A phenylalanine in a loop, with a glutamate and an aspartate close by, is the landmark of this site on a cysteine-rich CPCC domain-containing protein from Alphaproteobacteria. The binder is a nanobody. Every structure and binding outcome here comes from computational prediction, and none is measured.

Target: MEDPRQFNIENGQGLLLCPSCGFPGYSDKPAYDERGGIVGTTICSCCLWEPGFDDDQLASVNAGDTILQSLKNYRAKLGTLQLGQGGRDRRPKDFNVERQLSVLFAIAPHVR

Starting nanobody: QVQLVESGGGLVQTGDSLRLSCAASGRTSSIIIMGWFRQAPGKERELVAAIKEVFGRTYYADFAKGRFTISRDNAKNMLYLRMSSLKPEDTAVYYCAAHVSLESSLDPNYYDYWGQGTQVTVSS

Structure prediction before any mutation:
């Protein structure tokens, strides 16, 4: 059984990393508890991943998906995302998804 | 800067189906999430369903799962809610709403734009 708290991932500076894209500081507080993602905690400004929303896909679409499987499916679509489309001033000015993922997977290989 | 107009409400009987529509206009490219909320007399406004612009991901309140379907037609800037197996407790004013901030997708206080609402009444 998957422990959702494993998706609260900090870098060496204490910043929470987006489990989808690795963006540092995507949340100012842990977004996963023992029940799963806590909807209302954050939306990642880099990739728009939302804990509890994007990993709460139910029977009609993604029945039985774990949080990890939801993350993998979401991450596979990041290349089609035109970052900044939904928020002209919200997209981070300084991001590099390739480097973010490299750091993310080094710290938390379990989210690869 | 975003205008929302709901339609499709009405009086129906228990077990009926109904489709609500919401026409969005204005600066619709700024919308991250659209949602349907409902409010019965004397109750707080509650989320029914939400759909993200990104990848069309959907979220449903527990009472809506398996009965209601949210969908969006991006070409027409339309949001839909197909409601089936309607019950008297579904009686409410249904609101279309749009969310442009990076805050909670479930909290009505973070939805920036609202329609005027459409009444759905389900008789027993």
């Amino acid at each position: 059984m998957e422990d959702p708290r494993q998706f609260n991932i900090e870098n060496g500076q204490g910043l929470l990393l987006c489990p989808s894209c690795g963006f540092p500081g995507y949340s100012d507080k842990p977004a996963y508890d023992e029940r799963g993602g806590i909807v209302g905690t954050t939306i990642c400004s880099c990739c728009l991943w939302e804990p509890g929303f994007d990993d709460d896909q139910l029977a009609s679409v993604n029945a039985g998906d774990t949080i990890l499987q939801s993350l993998k499916n979401y991450r596979a679509k990041l290349g089609t995302l035109q970052l900044g489309q939904g928020g002209r001033d919200r997209r981070p000015k300084d991001f590099n998804v390739e480097r973010q993922l490299s750091v993310l997977f080094a710290i938390a290989p379990h989210v690869r | 800067q975003v205008q929302l107009v709901e339609s499709g409400g009405g009086l129906v009987q228990t077990g009926d189906s109904l489709r609500l529509s919401c026409a969005a206009s204005g600066r619709t490219s700024s919308i991250i999430i659209m949602g349907w909320f409902r409010q019965a007399p004397g109750k707080e406004r509650e989320l029914v369903a939400a759909i993200k612009e990104v990848f069309g991901r959907t979220y449903y309140a527990d009472f809506a799962k398996g009965r209601f379907t949210i969908s969006r037609d991006n070409a027409k800037n339309m949001l839909y809610l197909r409601m089936s197996s309607l019950k008297p407790e579904d009686t409410a004013v249904y609101y279309c709403a749009a969310h442009v901030s990076l805050e909670s997708s479930l909290d009505p206080n973070y939805y920036d734009y609202w329609g005027q609402g459409t009444q759905v009444t389900v008789s027993s």

Numbering runs sequentially along each chain, without an antibody scheme. Target residues are marked as such, and all others belong to the binder, whose binding loops are CDR1, CDR2 and CDR3.

Problem 1. S29 in CDR1 grazes target Q85 and G86. S105 in CDR3 hydrogen-bonds to target E50 through both backbone and side chain, and rests against target F53. Is predicted binding weaker or stronger with S29Y and S105W?

Solution. Much weaker, and the mutant cannot be placed reliably on the target. Tryptophan removes the hydroxyl and probably crowds the serine's niche, though S29Y may contribute.

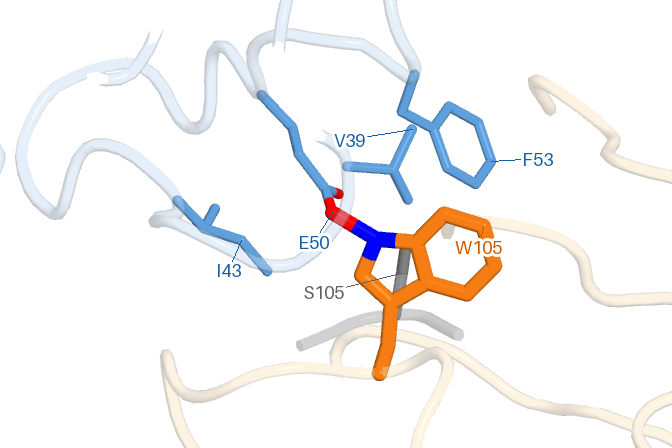
S105W beside target V39, I43, E50 and F53, with the old side chain gray, the new one orange and target residues blue. Here and below, any dashes link polar atoms that lie close in one sampled model; the discussion ignores those that don't recur across predictions.

Problem 2. In the starting design, S104 lies against target G40, next to the bonds between S105 and target E50. Is the mutant with S104E and S105D expected to bind worse?

Solution. Yes, worse, with no dependable binding geometry. Two new carboxylates would plausibly be repelled by target E50.

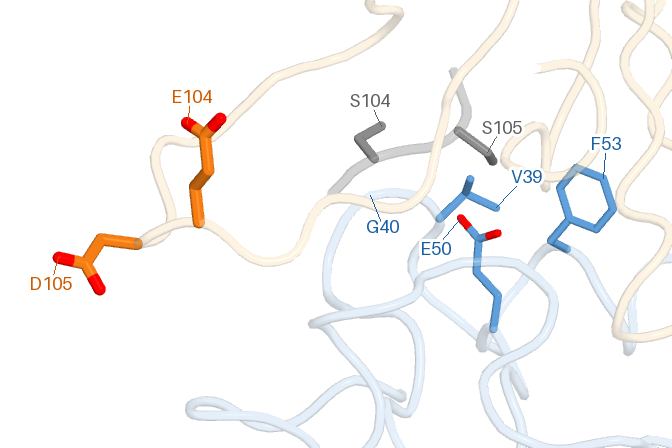
S104E and S105D laid onto the earlier design's pose, near target V39, G40, E50 and F53.

Problem 3. R27 in CDR1 has no lasting target contact, while Y59 in CDR2 leans on target V39, F53 and D56. Is modelled binding preserved, improved or reduced following R27I and Y59D?

Solution. Greatly reduced, leaving the complex uncertain. Y59D is the likelier cause, since it trades an aromatic surface for a negative charge beside an acidic target residue.

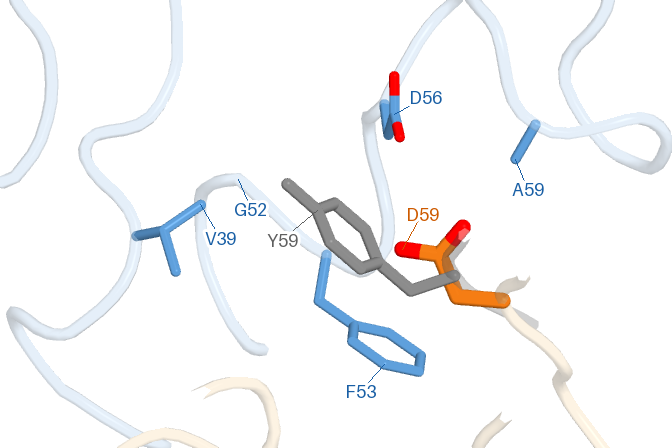
Y59D among target V39, F53 and D56.

Problem 4. S29 skims target Q85 and G86, and the binder's E53 in CDR2 has no steady partner. Which label fits the predicted effect of S29F with E53V: beneficial, detrimental or neutral?

Solution. Beneficial, making this the best design so far. F29 only brushes target G84, Q85 and G86, V53 finds no partner, and S105 loses its backbone bond to target E50. These contacts do not explain the gain, although shedding a negative charge may help near an acidic site.

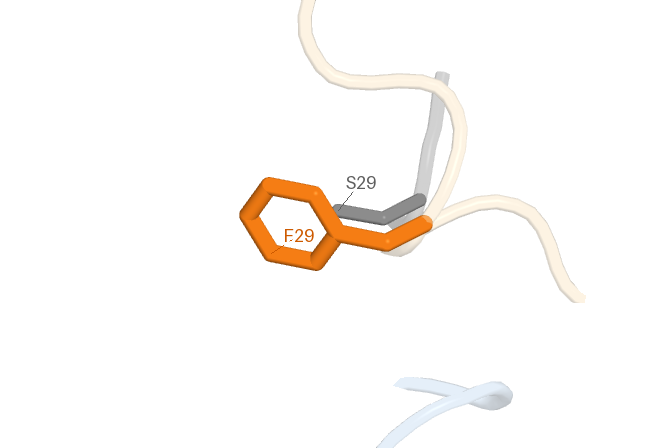
S29F, with no target residue close enough to draw.

Problem 5. In this design's CDR2, F55 sits against target Y74, K77 and L81. R57 contacts target F53 and V61, forms a salt bridge with target D54, and hydrogen-bonds to that residue's backbone and to target N62. Would I regret ordering F55D with R57I?

Solution. Probably, as predicted binding gets far worse and no trustworthy complex emerges. Aspartate seems ill suited to a largely hydrophobic patch, and isoleucine cannot make arginine's polar bonds. Either loss could matter.

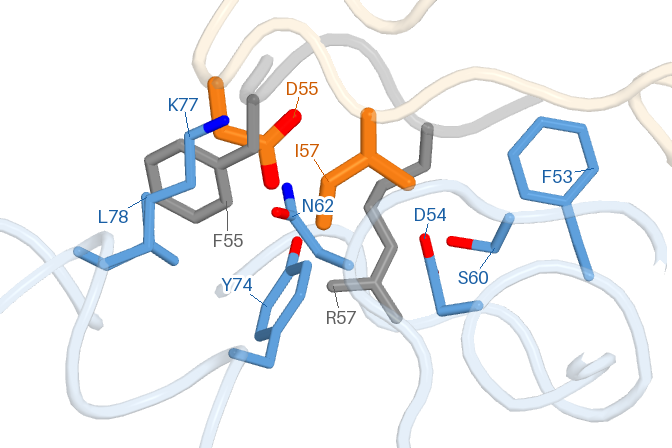
F55D and R57I, with target residues including F53, D54, N62, Y74 and K77.

Problem 6. In CDR1, S30 lightly touches target G86 and G87, and I32 makes no consistent contact. Weaker or stronger in the prediction: the binder with S30G and I32S?

Solution. Weaker. Neither new residue holds a target contact, and L102 in CDR3 loses its packing against target I43. The smaller side chains may loosen CDR1 and its support for the neighbouring loop.

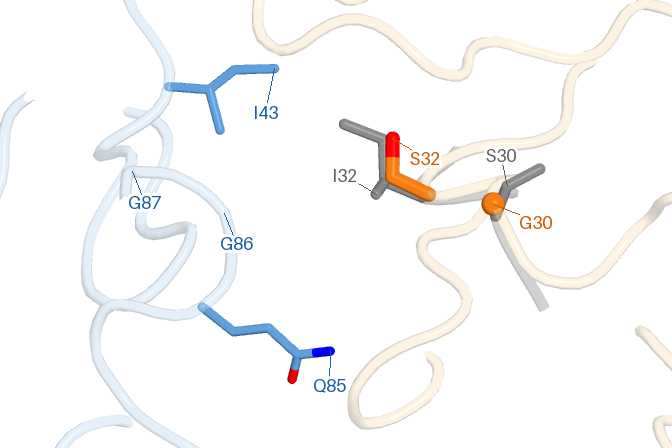
S30G and I32S near target I43, Q85, G86 and G87.

Problem 7. F55 meets target Y74, K77 and L81, while Y59 meets target V39, F53 and D56. Do F55R and Y59H preserve, improve or reduce computed binding?

Solution. They reduce it sharply, and the binder's placement becomes unreliable. Arginine would bring positive charge beside target K77, and histidine offers a smaller, more polar ring, so both aromatic contacts may suffer.

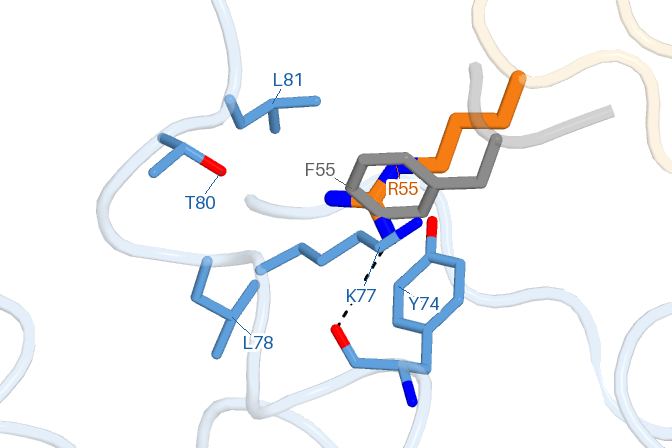
F55R facing target Y74, K77, L78, T80 and L81.

Problem 8. A50 in CDR2 abuts target F53, and L106 in CDR3 abuts target V39. Choose one label for A50S with L106Y: beneficial, detrimental or neutral.

Solution. Strongly detrimental to predicted binding, with no credible arrangement to inspect. Serine adds polarity and tyrosine adds bulk, either of which could disturb these nonpolar contacts.

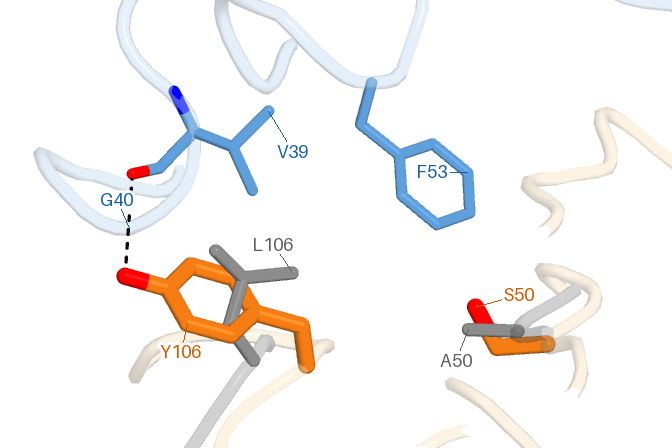
A50S and L106Y around target V39, G40 and F53.

Problem 9. Y59 spans target V39, F53 and D56, whereas E103 in CDR3 just reaches target I43. Is the mutant with Y59S and E103Q one I would regret ordering?

Solution. Probably, since modelled binding gets worse. S59 keeps only target F53, and Q103 grazes target I43 and E50. S105 regains its backbone bond to target E50 and L106 reaches target F53, but these gains apparently fail to make up for the missing ring.

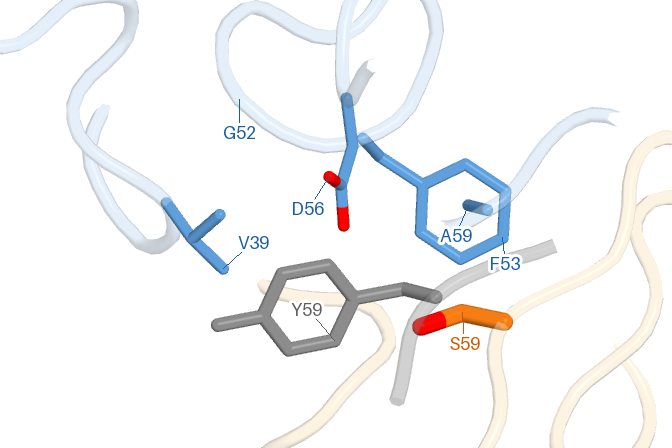
Y59S beside target V39, F53 and D56.

Problem 10. F29 brushes target G84, Q85 and G86. R57 bonds to target D54 and N62 and lies along target F53 and V61. Should we expect weaker or stronger binding with F29S and R57N?

Solution. Stronger, by prediction, and this becomes the best design so far, carrying E53V and R57N. The restored S29 skims target Q85 and G86. N57 hydrogen-bonds to target D54 and nestles against target Q57. The salt bridge at this position looks dispensable, and a compact amide may fit better, although the two substitutions are not tested separately.

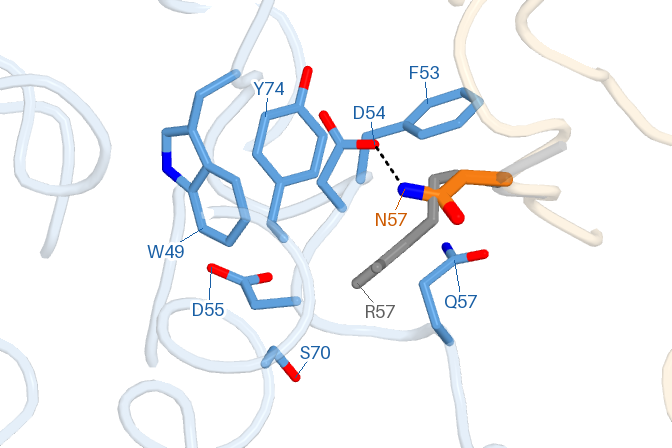
R57N, with target residues including F53, D54 and Q57.

Problem 11. A50 touches target F53, and S104 now makes only slight contact with target G40. Is the mutant with A50V and S104Y predicted to bind worse?

Solution. Yes, worse. V50 still meets target F53 and Y104 only grazes target G40, so the contacts offer no clear explanation. The extra bulk gains no new partners and may introduce strain.

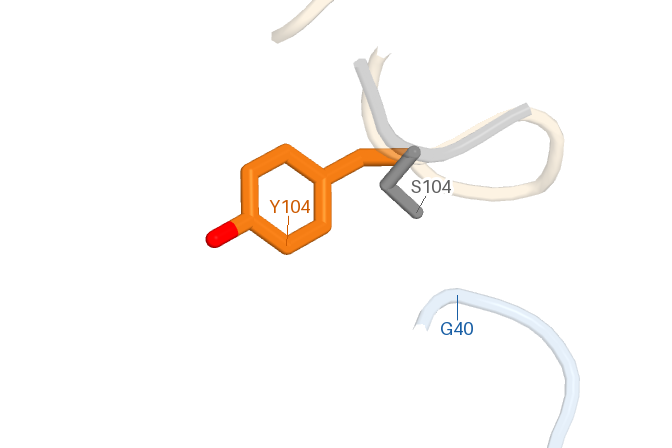
S104Y next to target G40.

Problem 12. I33 in CDR1 just reaches target I43 and E50, and D112 in CDR3 has no regular target contact. Is predicted binding preserved, improved or reduced following I33T and D112Q?

Solution. Improved, and both substitutions join the best design so far. T33 settles against target F53, S105 recovers its backbone bond to target E50, and Q112 remains without a partner. The smaller threonine may let the loops seat better, while removing another negative charge may suit the acidic site. Their shares of the gain are unknown.

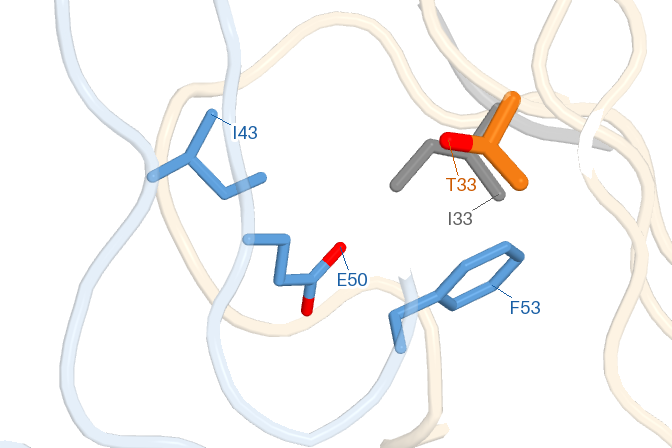
I33T near target I43, E50 and F53.

Problem 13. S30 brushes target G86 and R90. K52 in CDR2 lies against target E50 and F53 and forms salt bridges with target E50 and D54. Is S30F with K52R computed to be beneficial, detrimental or neutral?

Solution. Detrimental. F30 grazes only target G86, while R52 keeps both salt bridges and touches target F53 but no longer packs against target E50. Lysine's shape may matter as well as its charge, though S30F could also be responsible.

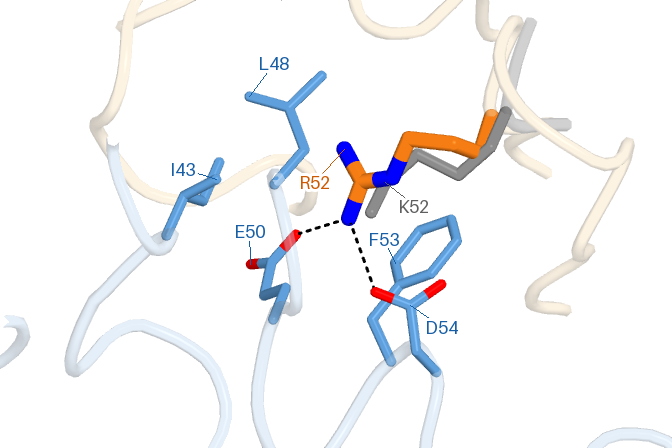
K52R among target I43, L48, E50, F53 and D54.

Problem 14. S29 lies at the fringe, by target Q85 and G86, and A50 sits against target F53. Binding-wise, would I regret ordering S29N with A50W?

Solution. Probably, because expected binding falls steeply and no convincing complex forms in the model. The simplest inference is that tryptophan cannot fit where a methyl group meets the target's ring, though S29N is not ruled out.

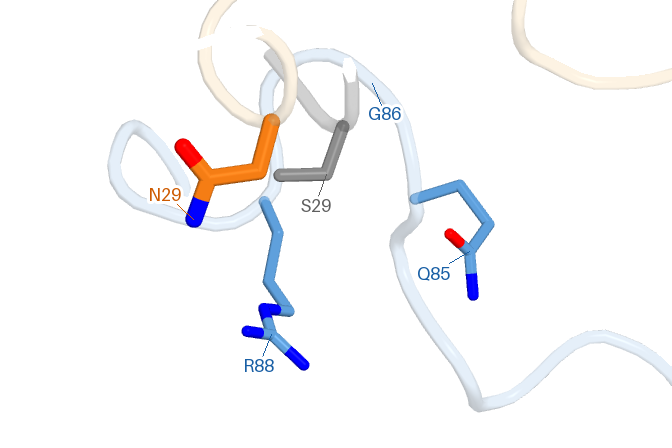
S29N near target Q85, G86 and R88.

Problem 15. K52 bridges target E50 and D54, while N57 hydrogen-bonds to target D54 and touches target Q57. Weaker or stronger, as modelled: the binder with K52M and N57L?

Solution. Far weaker, with its position on the target unresolved. Both replacements are similar in size to the originals but nonpolar, which would likely leave the target's carboxylates covered and short of bonding partners.

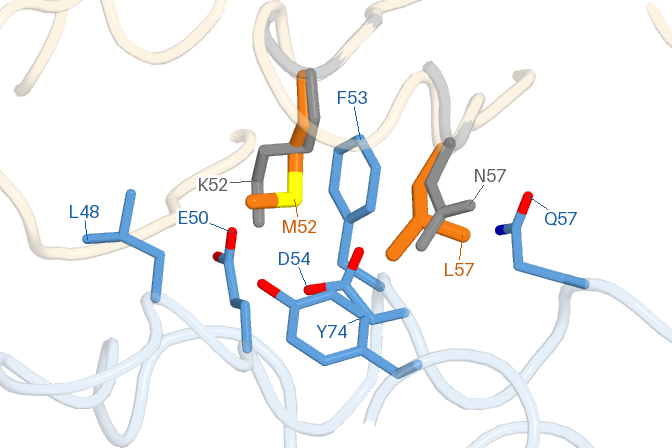
K52M and N57L laid onto the earlier design's pose, near target E50, F53, D54 and Q57.

Problem 16. V100 in CDR3 makes a backbone hydrogen bond to target R90, and S105 bonds to target E50 while touching target F53. Is the mutant with V100I and S105R expected to bind worse?

Solution. Yes, far worse. I100 loses hold of the target. R105 lies against target I43, E50 and F53 and forms a salt bridge with that glutamate, but K52 loses its own bridge and packing there, and L106 leaves target F53. Y59 gains contact with target V39, and framework K65 pairs with target D56. Arginine may be displacing a better-placed lysine, so a new salt bridge need not be a net gain.

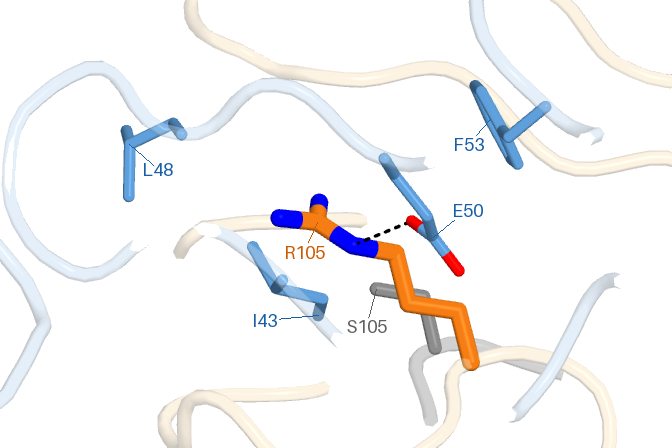
S105R against target I43, L48, E50 and F53.

Problem 17. S29 skims target Q85 and G86, and I32 now lightly touches target R90. Is computed binding preserved, improved or reduced following S29Y and I32E?

Solution. Reduced. Neither new residue keeps a target contact, and although K65 gains a salt bridge to target D56, L102 parts from target I43 and S45. L102 also loses packing in the mutant containing I32S, which suggests that I32 helps position CDR3.

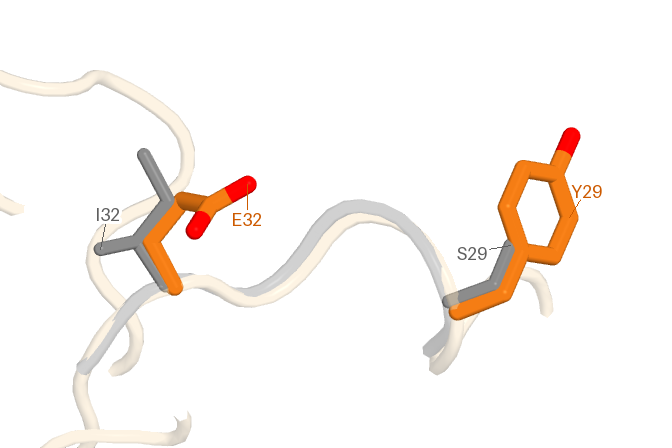
S29Y and I32E, with the old binder laid onto the new pose and no target residue close enough to draw.

The best design overall is the mutant from Problem 12. It carries I33T, E53V, R57N and D112Q, has a confidently modelled interface, and is predicted to bind far better than the starting nanobody.

Final nanobody: QVQLVESGGGLVQTGDSLRLSCAASGRTSSIITMGWFRQAPGKERELVAAIKVVFGNTYYADFAKGRFTISRDNAKNMLYLRMSSLKPEDTAVYYCAAHVSLESSLDPNYYQYWGQGTQVTVSS

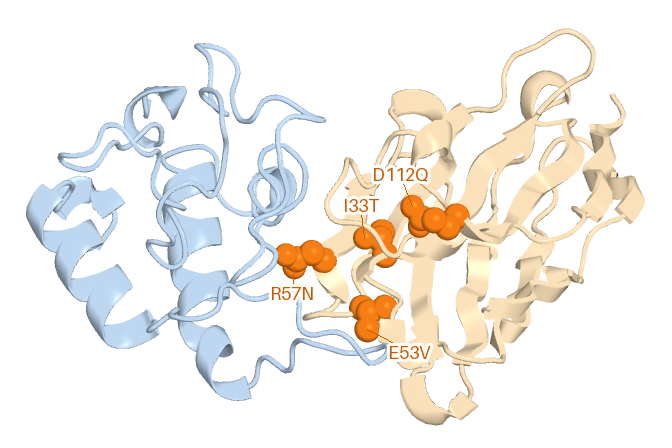
The whole final complex, with the target pale blue, the binder pale orange and side chains that differ from the start as orange spheres.

The predictions favor a binder that surrounds target F53 with small side chains at T33, A50 and S105, together with aromatic Y59 and aliphatic L106. For the neighbouring acids they favor well-fitted polar partners: K52 bridging target E50 and D54, S105 bonding to target E50, and N57 bonding to target D54. On the flanks, F55 supplies a ring for target Y74, K77, L78 and L81, and L102 covers target I43, S45 and R90, perhaps supported by a hydrophobic I32.

Because every mutant pairs two substitutions, these preferences at single positions remain inferences. Taken together, the predictions argue against adding negative charge near the site, enlarging A50 or S105, replacing the rings of F55 or Y59 with more polar groups, and making K52 and N57 nonpolar.